Side-chain changes in a minibinder against an archaeal DNA-binding protein

The target is a double-stranded DNA-binding protein, or possibly one domain of it, from unclassified Candidatus Bathyarchaeota: MSDRELEALRQKKLMELKRLIQKREKEKTEEKRVDAQQILDRFLVGRAWEVLNAARAQYPQAARYVENALVKLITEGRIRKRISGEELYGLFRRLGVRVRLKTRIKILEHGKLKSLEEKIREQTSW

The starting design is a 65-residue minibinder: SNEMENLIAVEAARLPAEDAIRDGDAARLRRIAAALDRLVRLMGGGETPDVKDVRRMAEEGLARS

A model of the two together, with the target as the first chain:
Amino acid sequence: MSDRELEALRQKKLMELKRLIQKREKEKTEEKRVDAQQILDRFLVGRAWEVLNAARAQYPQAARYVENALVKLITEGRIRKRISGEELYGLFRRLGVRVRLKTRIKILEHGKLKSLEEKIREQTSW
Amino acid sequence: SNEMENLIAVEAARLPAEDAIRDGDAARLRRIAAALDRLVRLMGGGETPDVKDVRRMAEEGLARS
């Protein structure tokens, strides 16, 4: 067997190993995503899923961070109450993320929504 | 609830702060620290242990950047 044939066999084996590792990582990621979805489904009520799905489409990185935080805190028992759309929308706003919806969700703040939103909007980045 | 929202917001900031430290992204760390400062002001100036931990992590990352 020539040195070229031996190197080609080694490269083929390396490619196979990389493919198997990637497949295992993809399978593990999908299982984790399903588990997270089941946890969120138990706790998100009302318009919360509408807000989260809008955030996923508009700000996927911020939505991922918030989802991970929710799953972690629920799993740890630090969140025991269901989360409404108003609460989730307010959460994104506190992080400087303005999620756009077809129908507005009103936030109970002391009548200063516009000025606070303007300041947060100017500084928003994740 | 306001307390629950603050808890989630702080935990949601932890991973991006860790990412920014790993990437050496000082501008992103400054934005995260500013967001935490806004959160503390909205809470009436009180800091929970979770806020202190994430703020300290961000400040330490900025000092190394």

The site is largely helical. The binder's first helix lies along a hydrophobic surface formed by the target's Val66, Leu70, Leu73, Ile79, Leu91 and Leu95, with the second helix alongside. Around this surface the target presents aromatic Tyr65 and Trp126 and charged Lys72, Arg78, Glu87 and Arg94.

All structures here are predicted, and every verdict on binding is computed from them rather than measured. Each mutant changes one binder residue in the baseline, meaning the best design so far.

We begin with Ala12Gly in the first helix, where the alanine's methyl group rests against the target's Val66. Of the two designs, the baseline is the better predicted binder. The mutant cannot be placed reliably on the target, so its contacts are unknown. Glycine removes the methyl group and tends to loosen helices, and either effect could be responsible.

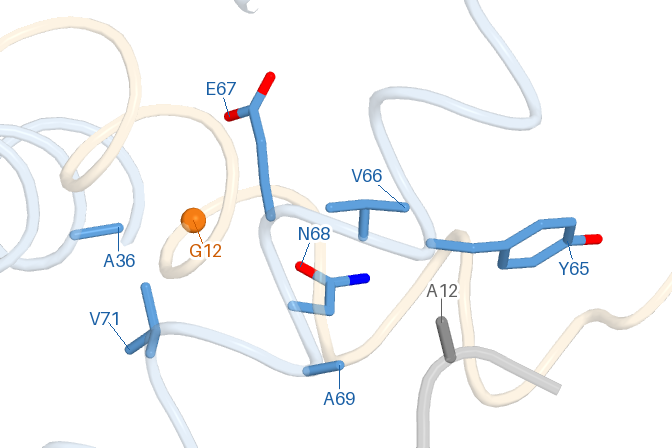
Ala12Gly laid onto the baseline's pose, with the old side chain in gray, the new residue in orange and target residues, including Tyr65, Val66 and Ala69, in blue. Only one of the repeated predictions is pictured each time, with dashes for its possible hydrogen bonds; the discussion ignores those that don't recur across predictions.

Ala35Val alters a second-helix residue that has no consistent contact with the target. It is likely an improvement, and it joins the baseline. Valine reaches the target's Leu95 and Trp126, and the added hydrophobic burial probably outweighs the packing that binder Arg31 and Ile32 lose.

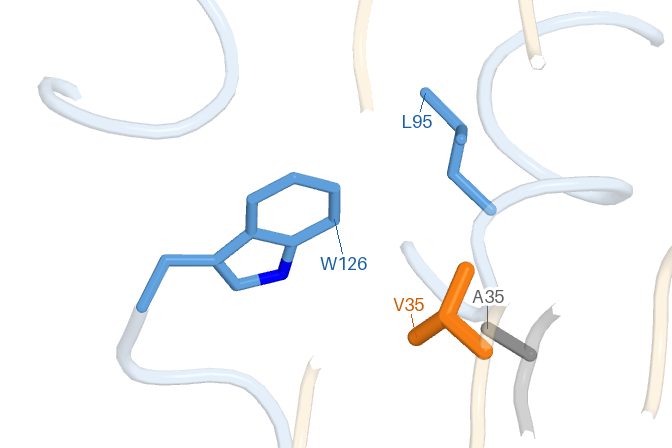
Ala35Val with target Leu95 and Trp126.

Asp19Trp replaces a first-helix aspartate that leans on the target's Tyr65 and hydrogen-bonds to it. The mutant's affinity is estimated to be lower than the baseline's. Tryptophan still lies against that tyrosine, but binder Leu15 no longer does, suggesting that the bulky ring disturbs the neighboring fit.

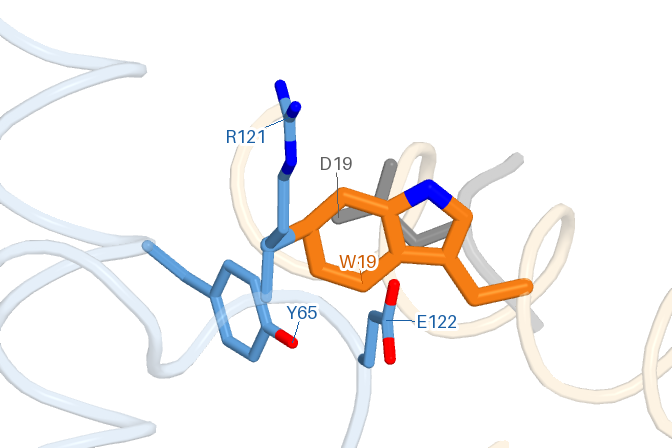
Asp19Trp with target Tyr65, Arg121 and Glu122.

Asn6Ser shortens a first-helix side chain that hydrogen-bonds to the target's Arg94. Between baseline and mutant, the prediction favors the baseline. Serine keeps no regular contact, presumably because it is too short to reach the arginine.

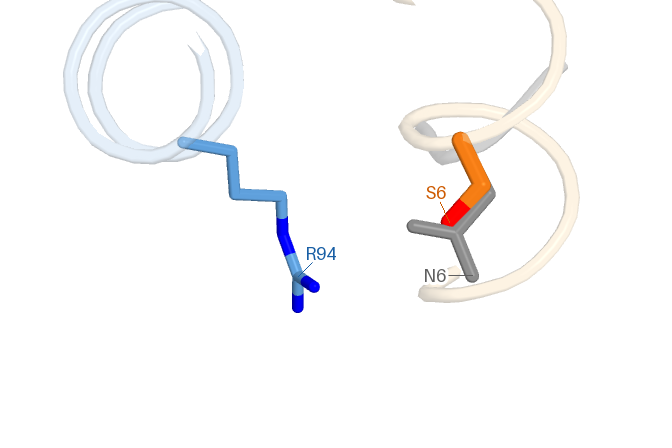
Asn6Ser with target Arg94.

Arg31Lys, in the second helix, replaces an arginine that in the current baseline hydrogen-bonds to the backbone of target Ser125. It is likely a wash, and the baseline stands. Lysine keeps the charge but finds no lasting partner on the target, so that bond seems to contribute little.

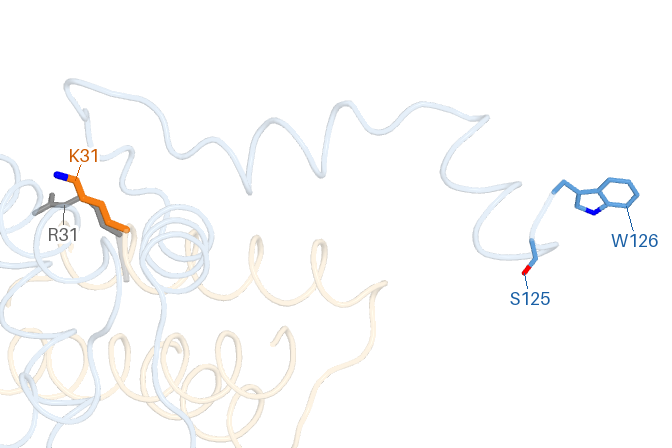
Arg31Lys with target Ser125 and Trp126.

Arg38Glu reverses the charge of a second-helix residue that donates a hydrogen bond to the backbone of target Arg93. Estimated affinity falls below the baseline's. Glutamate cannot donate that bond and makes no persistent contact. The target's helix ends near here, and its exposed carbonyl oxygens plausibly suit a positive side chain better than a negative one.

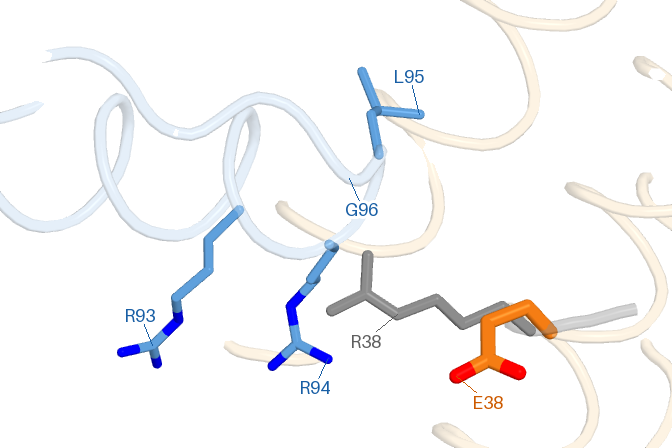
Arg38Glu with target Arg93, Arg94, Leu95 and Gly96.

Arg31Ser returns to the arginine bonded to the backbone of target Ser125. Neither mutant nor baseline is predicted to be the better binder, so arginine stays. Serine only grazes the target's Thr124 and Ser125, which suggests that length and charge both matter little here.

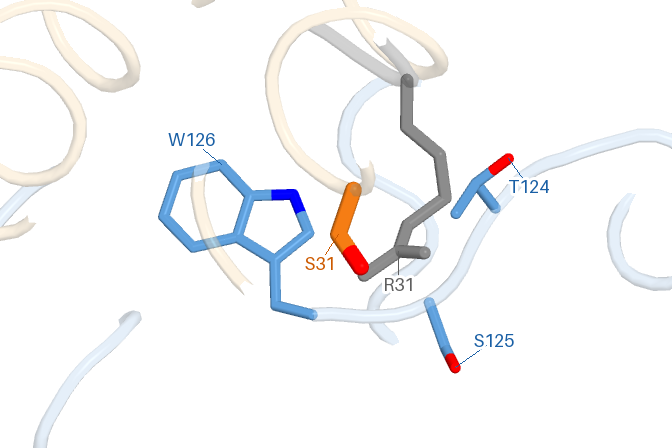
Arg31Ser with target Thr124, Ser125 and Trp126.

Ala12Trp puts the largest side chain where a methyl group meets the target's Val66. It is likely a major setback. No dependable model of the complex emerges. The probable cause is crowding, with too little room for an indole ring between the binder and target helices.

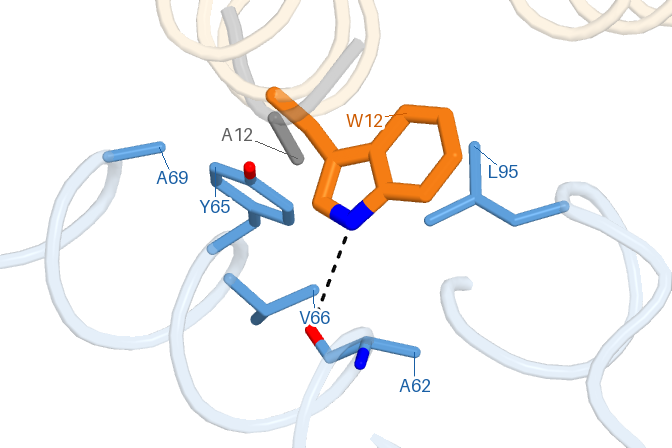
Ala12Trp with target Ala62, Tyr65, Val66, Ala69 and Leu95.

Glu5Leu removes a first-helix glutamate that lies against the target's Glu87 and Arg94, facing a like charge in the first and forming a salt bridge with the second. The mutant's affinity is estimated to be higher than the baseline's, and the change is carried forward. Leucine rests on the same two residues. Relief from repulsion, together with nonpolar contact along their carbon chains, may more than repay the lost salt bridge.

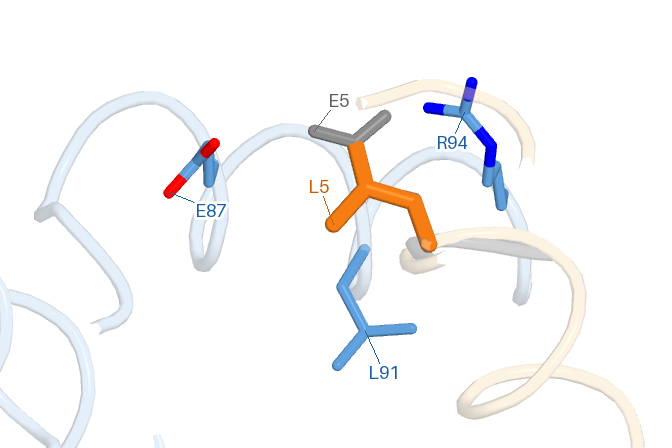
Glu5Leu with target Glu87, Leu91 and Arg94.

Gly46Arg falls in the loop between the binder's second and third helices, where glycine has no regular contact with the target. Of the two designs, the mutant is the better predicted binder, and it becomes the baseline. Arginine has no regular contact either, so the contacts do not explain the gain.

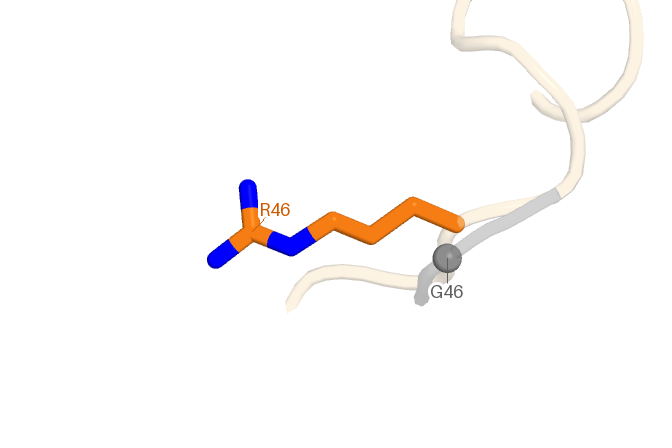
Gly46Arg, with no target residue near enough to draw.

Ala13Leu enlarges a first-helix residue that touches the target's Trp126. It is likely a large improvement, and we keep it. Leucine holds that contact and also reaches target Leu95. These are the residues that binder Val35 touches, so the two helices probably now close around a shared hydrophobic cluster.

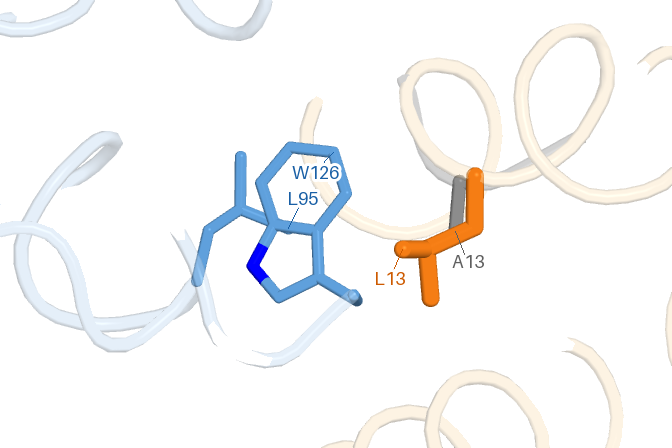
Ala13Leu with target Leu95 and Trp126.

Ala12Leu makes the same substitution one position earlier, at the alanine facing target Val66. Estimated affinity is far below the baseline's. Leucine touches the target's Val66, Ala69, Leu91 and Leu95, but binder Leu7, Ala9 and Glu11 lose their respective contacts with target Leu73, Leu95 and Ala69. The larger side chain appears to wedge the helix away. Notice that one residue can gain contacts while the interface as a whole suffers.

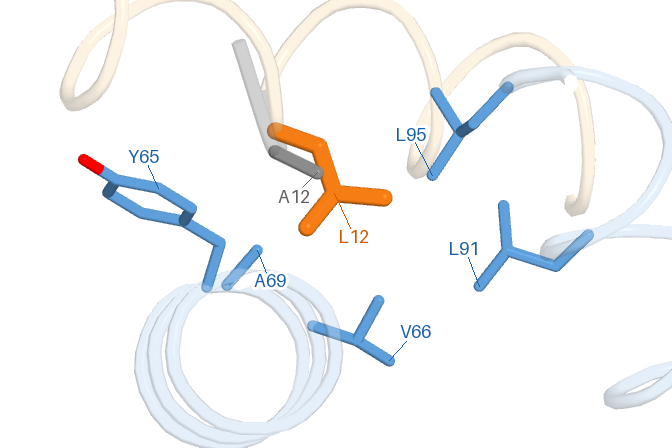
Ala12Leu with target Tyr65, Val66, Ala69, Leu91 and Leu95.

Asp19Ala removes the carboxylate that hydrogen-bonds to target Tyr65. Neither design is predicted to bind better, and the baseline is unchanged. Alanine only brushes the tyrosine. The hydrogen bond therefore looks dispensable, which points to bulk as the trouble with tryptophan at this position.

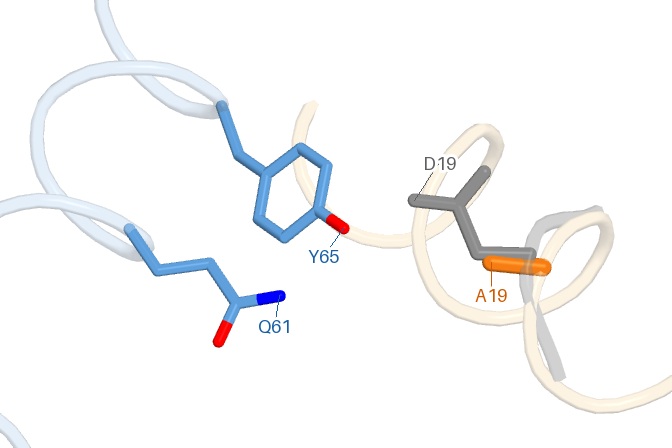
Asp19Ala with target Gln61 and Tyr65.

Arg31Thr puts a short, branched residue in place of the arginine that reaches the backbone of target Ser125. It is likely a wash and is not kept. Threonine makes only glancing contact with target Thr124. Elsewhere, binder Asp19 gains a salt bridge to target Arg64, binder Arg28 loses its hydrogen bond to target Tyr65, and some packing shifts. These differences may roughly cancel.

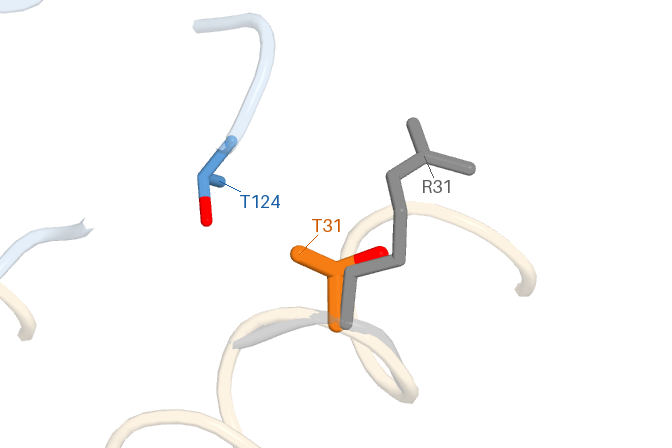
Arg31Thr with target Thr124, the baseline binder laid onto the mutant's pose.

Arg28Met replaces the second-helix arginine that hydrogen-bonds to target Tyr65. The mutant's affinity is estimated to be close to that of the baseline, which we retain. Methionine just skims target Trp126, while target Leu95 trades binder Ala9 for binder Ala12 as a partner. This hydrogen bond also seems to be worth little, perhaps because water can replace it.

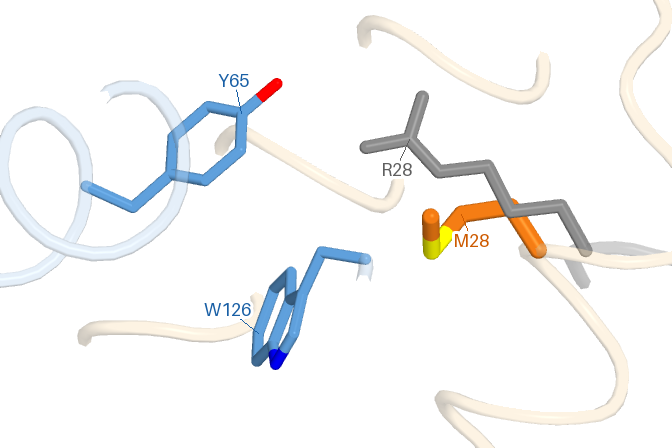
Arg28Met with target Tyr65 and Trp126.

Met4Asp introduces a charge early in the first helix, where methionine lies against the target's Ile79 and Ile83. The prediction prefers neither design, so methionine remains. Aspartate keeps only the contact with target Ile79. The position may be exposed enough to accept a charge at little cost.

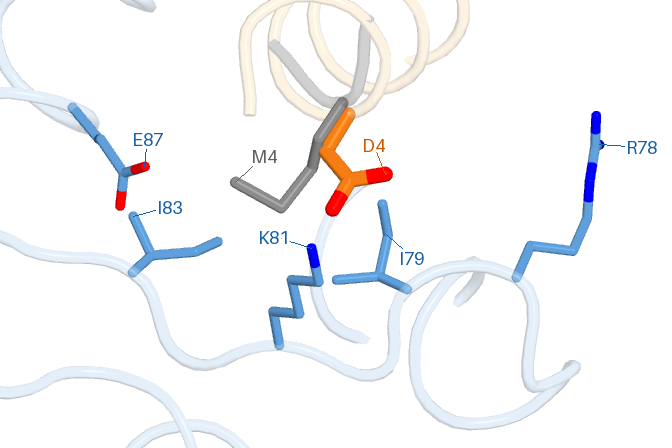
Met4Asp with target Arg78, Ile79, Lys81, Ile83 and Glu87.

The best design overall is Glu5Leu/Ala13Leu/Ala35Val/Gly46Arg, which has a confidently modelled interface and is predicted to bind far better than the start: SNEMLNLIAVEALRLPAEDAIRDGDAARLRRIAAVLDRLVRLMGGRETPDVKDVRRMAEEGLARS

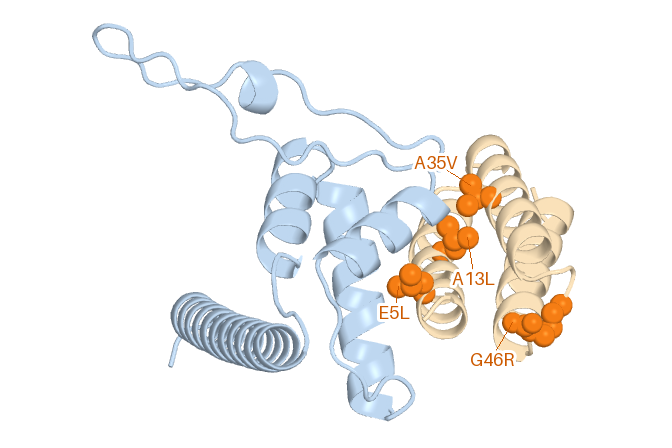
The final complex, with the target in pale blue, the binder in pale orange and the side chains that differ from the start as orange spheres.

Against this target, the predictions favor a closely seated first helix with medium-sized hydrophobic side chains where there is room. Binder Leu13 and Val35 cover the target's Leu95 and Trp126, and leucine at binder position 5 does better than glutamate beside target Glu87. Binder Leu7 and Ile8 sit on the patch around target Leu73, and binder Glu11 pairs with target Lys72, although no mutant tests these three.

Among the binder's polar residues, the predictions favor keeping Asn6, which reaches target Arg94, and Arg38, which bonds to the target backbone nearby. They also favor arginine at binder position 46, for no reason evident in the contacts. Binder positions 4, 28 and 31 tolerate the replacements tried, and position 19 accepts alanine but fares worse with tryptophan. Above all, the predictions argue against bulk at binder position 12: glycine does worse than alanine there, and leucine and tryptophan do far worse.